Designing a nanobody against ParE

A tryptophan on a short strand marks this site on ParE, a plasmid stabilization system protein from Sphingobacteriaceae. The rest of the site is mainly helical, mixing hydrophobic side chains with charged and polar ones. All structures and binding effects described here are computed estimates that only experiments could confirm.

Target sequence: MSLPILWTDEAKETFDNTLIQIEHKWGTSSAAKFVSQANRTLNTITLQPYLFKASYTSNVRQAFITKQTSMFYEVHSTYIAVLFFWDNRQEPIL

Starting nanobody: QVQLVESGGGLVQVGGSLRLSCVVSGSINFVMSMGWYRQAPGKRREMVADIISRSFTRYAGSVKGRFTISRDNAKKTSYLQMNNVKPEDTGVYYCRLELYDDYWGQGTQVTVSS

Structure prediction before any mutation:
Amino acid sequence: MSLPILWTDEAKETFDNTLIQIEHKWGTSSAAKFVSQANRTLNTITLQPYLFKASYTSNVRQAFITKQTSMFYEVHSTYIAVLFFWDNRQEPIL
Amino acid sequence: QVQLVESGGGLVQVGGSLRLSCVVSGSINFVMSMGWYRQAPGKRREMVADIISRSFTRYAGSVKGRFTISRDNAKKTSYLQMNNVKPEDTGVYYCRLELYDDYWGQGTQVTVSS
């Protein structure tokens, strides 16, 4: 059985903010493409939860959605937590 | 697992209105986008409308200005308001949810009578 995917409130908020920014700059078609890429990444994670490396000191893993945007997540015994989305250009990554 | 339940289909007169609903159930706490597709006899299934995140919408050219998609995140429900319907709107309407997998409803028949 695959683990359920659960979103934190921060994940929902940062996802929405990312989409607003993409739509504003590049239009609704680009926002739709981002959603499709996020869904593909989530599908990959449900099949291979440990594919993306965790930080040496934490259980937080970074999945690249696009060159510009990452999704951070954790794998727990009974679920996968989507933690937040991050603009890779703003601050150093993990 | 995730299930989609459509409702609101039926017979409607040309120029009339109809509202379709799609409720998402299952072990999920967030839905990124929801959409409506339709298929007329002898035609390919086509996109009608989708709503991305909470507010960004896209429409097929043939329904712009007549149909409105909306969602209620608390109820995990999508609505398709069909106004000023035309005979070419006749078909089976499917709710689609794009998660880590594709989920489709069973479809609801809309028939526009002259």
């Amino acid at each position: 059985m695959s683990l359920p995917i659960l979103w934190t409130d921060e994940a929902k908020e940062t996802f929405d903010n990312t989409l607003i920014q993409i739509e504003h700059k590049w239009g609704t078609s680009s926002a739709a493409k981002f959603v499709s890429q996020a869904n593909r990444t989530l599908n990959t994670i449900t099949l291979q939860p440990y594919l993306f490396k965790a930080s040496y000191t934490s259980n937080v893993r970074q999945a690249f959605i696009t060159k510009q945007t990452s999704m951070f997540y954790e794998v727990h015994s009974t679920y996968i937590a989507v933690l937040f989305f991050w603009d890779n250009r703003q601050e150093p990554i993990l | 697992q995730v299930q989609l339940v459509e409702s609101g289909g039926g017979l409607v007169q040309v120029g009339g209105s109809l509202r379709l609903s799609c409720v998402v159930s299952g072990s999920i706490n967030f839905v990124m986008s929801m959409g409506w597709y339709r298929q007329a006899p002898g035609k390919r299934r086509e996109m009608v409308a989708d709503i991305i995140s909470r507010s960004f919408t896209r429409y097929a050219g043939s329904v712009k200005g007549r149909f409105t998609i909306s969602r209620d995140n608390a109820k995990k429900t999508s609505y398709l308001q069909m106004n000023n319907v035309k005979p070419e709107d006749t078909g089976v309407y499917y709710c689609r949810l794009e998660l880590y997998d594709d989920y489709w409803g069973q479809g609801t028949q809309v028939t526009v009578s002259s």

Numbering is sequential along each chain, without an antibody scheme. Initially, the binder's CDR1 loop lies against target W7, CDR2 meets target D16, L19 and A32, and CDR3 reaches target N39 and L42. Each round makes replacements in the binder's current lead, the best design so far.

Round 1. If I52L and F56V are made, binding is likely to be better. Binder I52 touches only target A32, whereas leucine also reaches A31 and V35. Binder V56 keeps target E23 but gives up the phenylalanine's contacts with L19 and I20. Leucine's wider hydrophobic coverage may explain the gain, though neither replacement is isolated. Both carry forward.

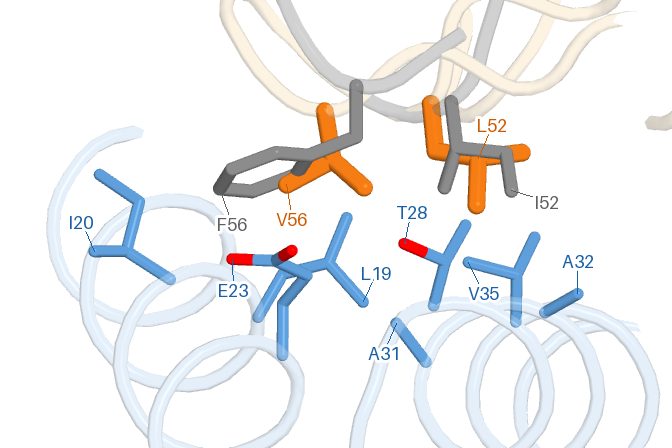
I52L and F56V near target L19, E23, A31, A32 and V35, with old side chains gray, new ones orange and target residues blue. In every panel, a dashed line is a polar contact in that particular model; the text counts only contacts that most of the models share.

Round 2. With F30Y and M32L installed, the design is predicted to be an inferior binder. Binder Y30 gains a hydrogen bond to target D16 but loses the phenylalanine's packing on F15. Binder L32 stays against target W7 and F15, exchanging A38 for V35. Lost aromatic packing may outweigh the polar gain. The pair is dropped.

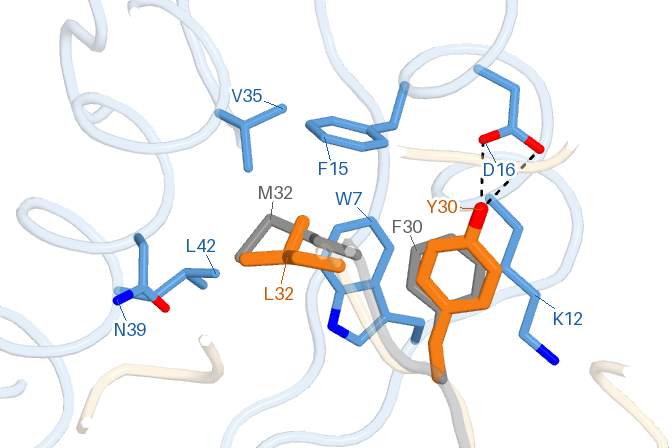
F30Y and M32L near target W7, F15, D16 and V35.

Round 3. For L52I and V56N, the prediction is a large regression from the current lead. No reliable pose emerges to compare with binder L52 on target A31, A32 and V35, or binder V56 on target E23. The starting design accommodates I52, so suspicion falls on the polar asparagine or the combination. Neither is kept.

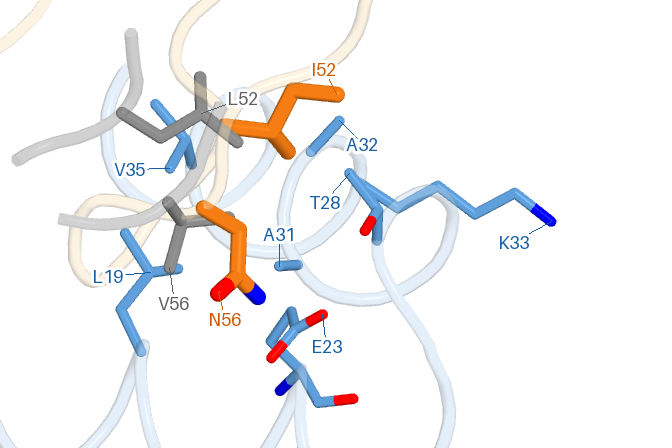
L52I and V56N, overlaid on the earlier pose, near target E23, A31, A32 and V35.

Round 4. If N29R and Y100I are made, binding is likely to be far poorer. Binder N29 hydrogen-bonds to the backbone of target W7, and binder Y100 rests on target I5, L42 and N43, but the variant cannot be placed with confidence. Arginine could be repelled by target K12, although either replacement might be responsible. The current lead stands.

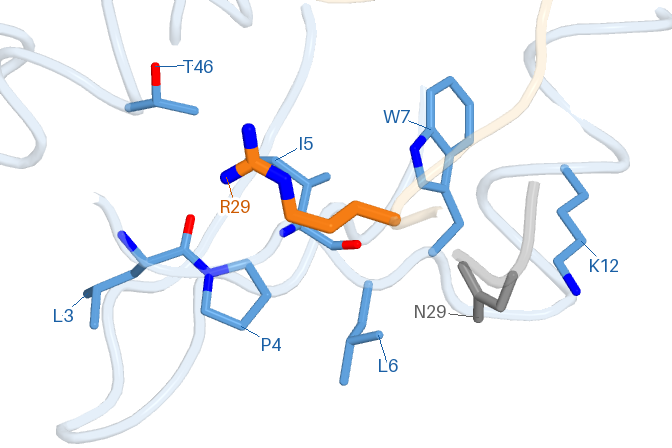
N29R, overlaid on the earlier pose, near target L6, W7 and K12.

Round 5. With R54S installed, the design is expected to be a greatly inferior binder, and its pose becomes uncertain. In the current lead, binder R54 hydrogen-bonds to target D16 through its backbone, which serine could also do. The loss may instead reflect the missing positive charge, since R54 forms a salt bridge with D16 in the starting design. Arginine stays.

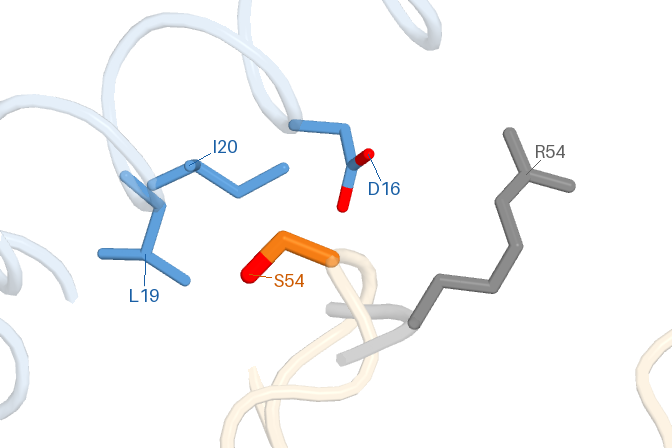
R54S, overlaid on the earlier pose, near target D16, L19 and I20.

Round 6. For S53G, the prediction is an improvement on the current lead. Binder S53 hydrogen-bonds to target D16, while glycine only grazes F15, D16 and L19. Neighboring binder R54 now packs against D16, so the extra room or backbone freedom may help the arginine settle. G53 carries forward.

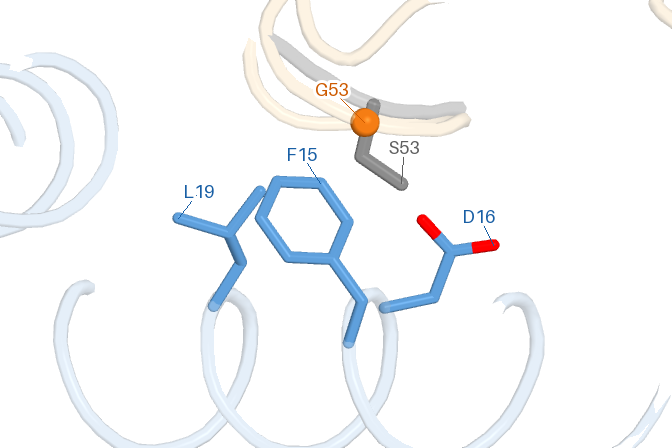
S53G near target F15, D16 and L19.

Round 7. If F30Y is made alone, binding is likely to be comparable. This time the tyrosine preserves the phenylalanine's packing on target W7, K12 and F15, and its hydroxyl finds no partner. The ring therefore appears to do the work, and F30 stays.

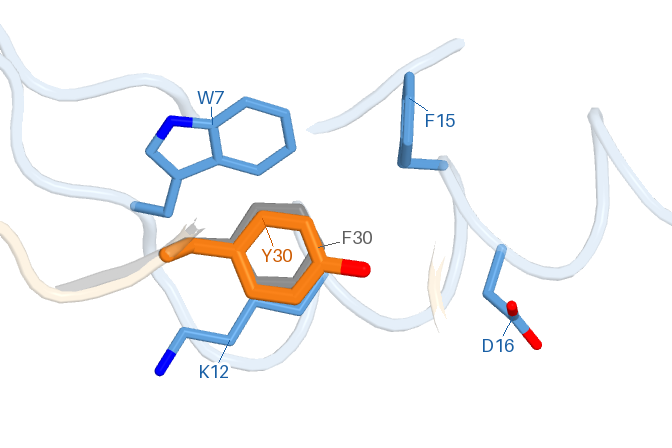
F30Y near target W7, K12, F15 and D16.

Round 8. With N29D and M32L installed, the design is predicted to be a superior binder. Binder D29 packs less against target W7 but retains the hydrogen bond to its backbone, and a salt bridge replaces the earlier backbone bond to target K12. Binder L32 keeps methionine's contacts with target W7, F15, A38, N39 and L42. Elsewhere, binder R54 reaches target K12, and the backbone of binder Y100 bonds to target N43. Charge pairing is a plausible cause, but is not tested separately. Both replacements carry forward.

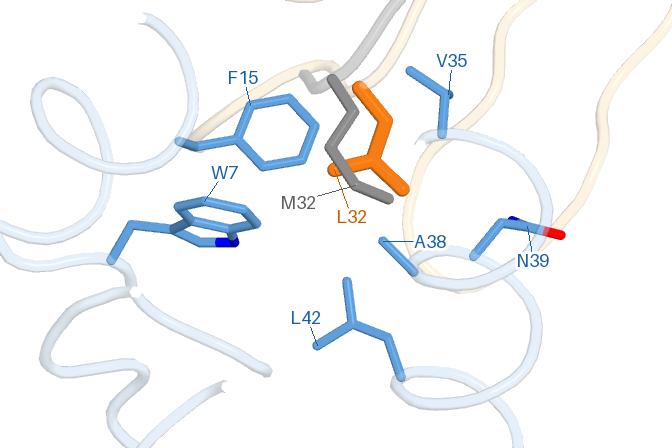
M32L near target W7, F15, A38, N39 and L42.

Round 9. For S33F, the prediction is a regression from the current lead. Like serine, the ring only brushes target V35, so its bulk adds no packing. Binder Y100 also trades its backbone hydrogen bond to target N43 for simple contact, perhaps reflecting a shift in the loops. Serine stays.

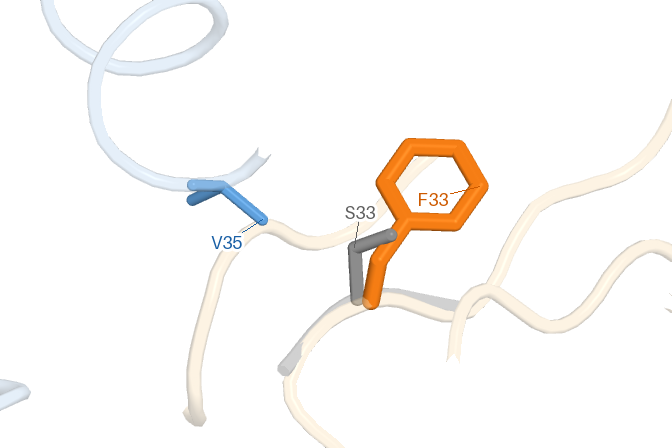
S33F near target V35.

Round 10. If D29L and F30I are made, binding is likely to be far poorer. Binder L29 still touches target L6 but loses both the W7 hydrogen bond and the K12 salt bridge. Binder I30 no longer reaches target F15. Aliphatic side chains apparently cannot supply the polar and aromatic contacts this patch offers, though the two effects are inseparable here. Both are discarded.

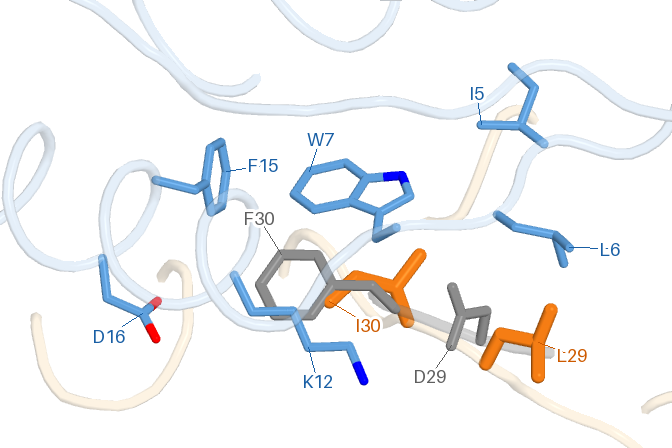
D29L and F30I near target L6, W7, K12 and F15.

Round 11. With F30Y and Y100H installed, the design is expected to be an equivalent binder. Binder Y30 again matches phenylalanine's contacts. Binder H100 keeps tyrosine's packing on target I5, L42 and T46 and adds backbone bonding to N43, without evident benefit. The current lead stands.

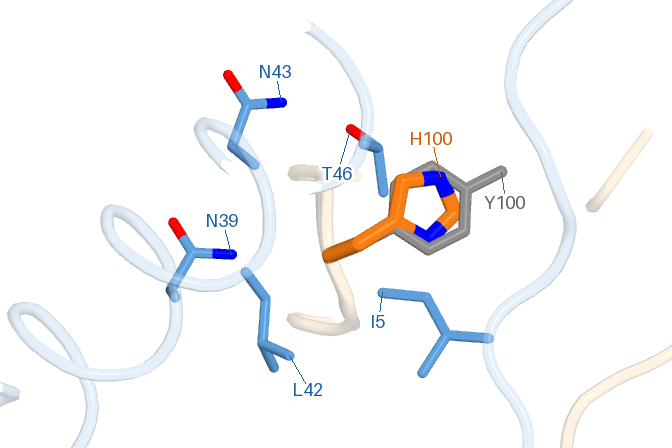
Y100H near target I5, L42, N43 and T46.

Round 12. For V31A and Y100F, the prediction is essentially no change from the current lead. Neither side chain at binder position 31 makes lasting contact. Binder F100 loses target L42 but keeps I5, T46 and the backbone bond to N43, while binder E98 gains a hydrogen bond to target N39. The tyrosine hydroxyl seems dispensable, but neither replacement is adopted.

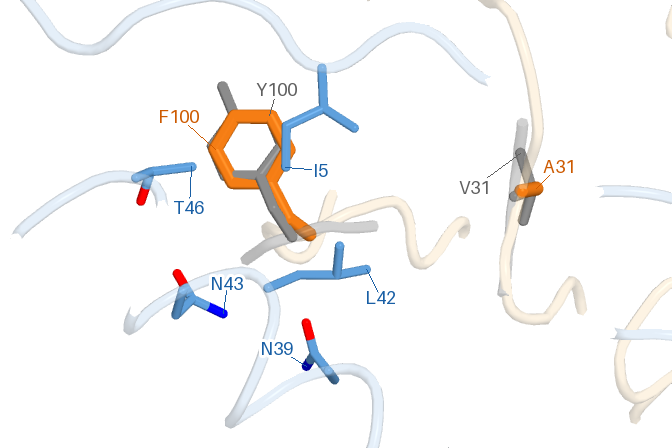
V31A and Y100F with target I5, L42, N43 and T46.

Round 13. If L52Y and E98M are made, binding is likely to be poorer. Binder Y52 keeps target A32 and V35 but loses A31, and binder M98 packs on target N39, which glutamate only skims. Binder R54 loses target K12, and binder Y100 its backbone bond to target N43. The larger ring may disturb the fit, though methionine could contribute. Both are dropped.

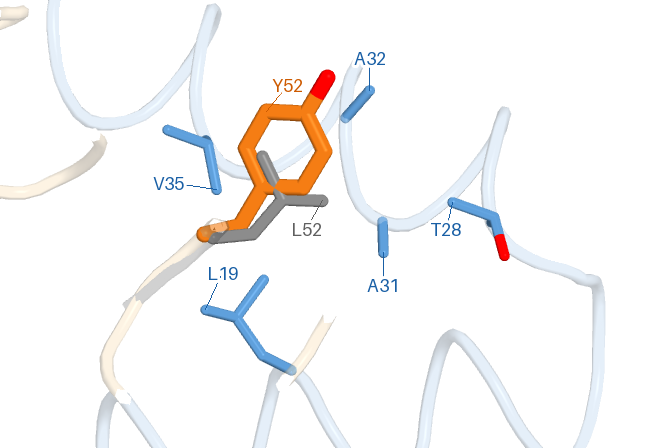
L52Y near target A31, A32 and V35.

Round 14. With Y100V installed, the design is predicted to be an equivalent binder. Valine loses target T46 but packs on I5, L42 and N43, and its backbone bonds to N39 as well as N43. A ring thus seems unnecessary, which points to N29R as the likelier problem in round 4. Y100 stays.

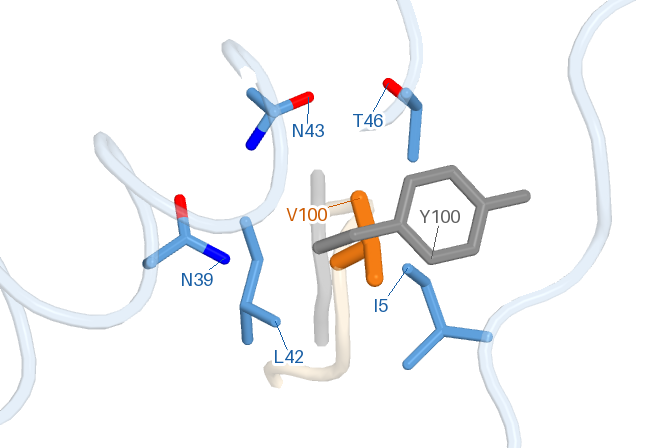
Y100V near target I5, N39, L42, N43 and T46.

Round 15. For G53S and R54N, the prediction is a large regression from the current lead. Both new residues leave target D16 and merely graze A32. The salt bridge disappears, and binder V56 loses the contacts it has in the lead with target L19 and I20. Together with round 5, this suggests that arginine anchors CDR2, although the reversal at position 53 may add to the loss. Neither is kept.

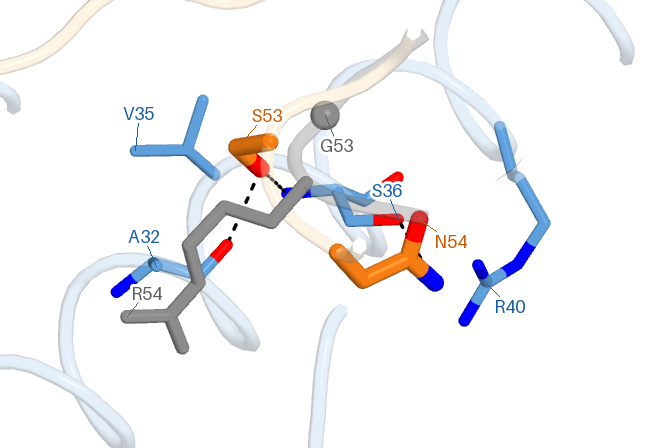
G53S and R54N near target A32, V35 and S36, with the old binder overlaid on the new pose.

Round 16. If L99M is made, binding is likely to be comparable. Either binder residue engages target N39 through a backbone hydrogen bond, which presumably explains why the side chain matters little. L99 stays.

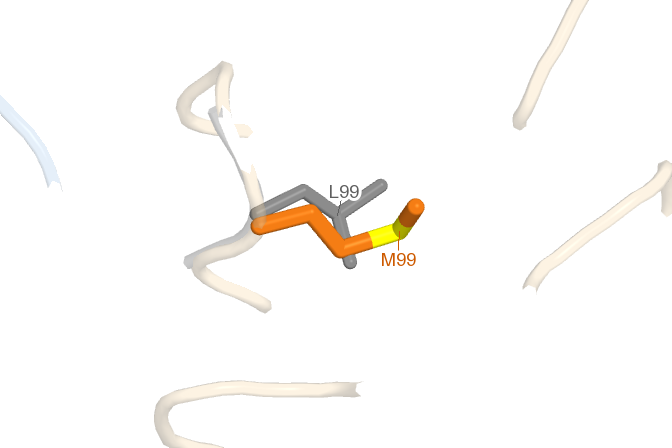
L99M, with no target residue close enough to be drawn.

The best design overall comes from round 8 and carries N29D, M32L, I52L, S53G and F56V. Its interface is modelled with confidence, and its predicted binding is far better than the starting design's.

Final nanobody: QVQLVESGGGLVQVGGSLRLSCVVSGSIDFVLSMGWYRQAPGKRREMVADILGRSVTRYAGSVKGRFTISRDNAKKTSYLQMNNVKPEDTGVYYCRLELYDDYWGQGTQVTVSS

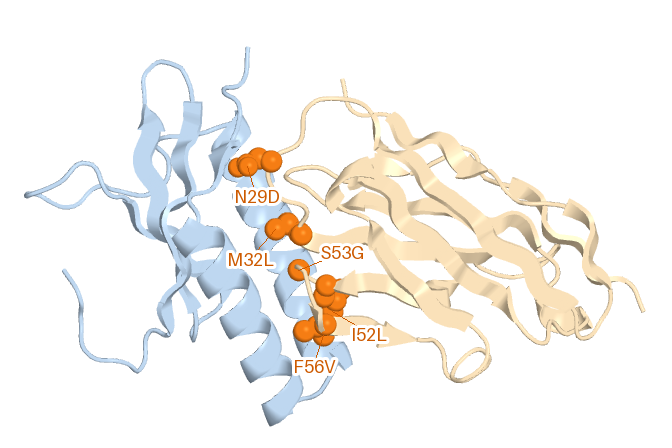
The final complex, with the target pale blue, the binder pale orange and side chains that differ from the start as orange spheres.

For this target, the predictions favor hydrophobic packing held between complementary charges. The binder's D29 pairs with target K12 and its R54 with target D16. A phenylalanine or tyrosine at binder position 30 and a leucine or methionine at 32 cover target W7 and F15. In CDR2, the favored combination is L52 against target A31, A32 and V35, glycine at 53, and V56 against target L19, I20 and E23. Binder positions 99 and 100 supply backbone hydrogen bonds to target N39 and N43 and allow more variety, with tyrosine, histidine, phenylalanine or valine serving at 100.

The predictions argue most clearly against removing the binder's R54, and also against phenylalanine at 33. On the weaker evidence of paired replacements, they disfavor arginine or leucine at binder position 29, isoleucine at 30, tyrosine at 52 and asparagine at 56.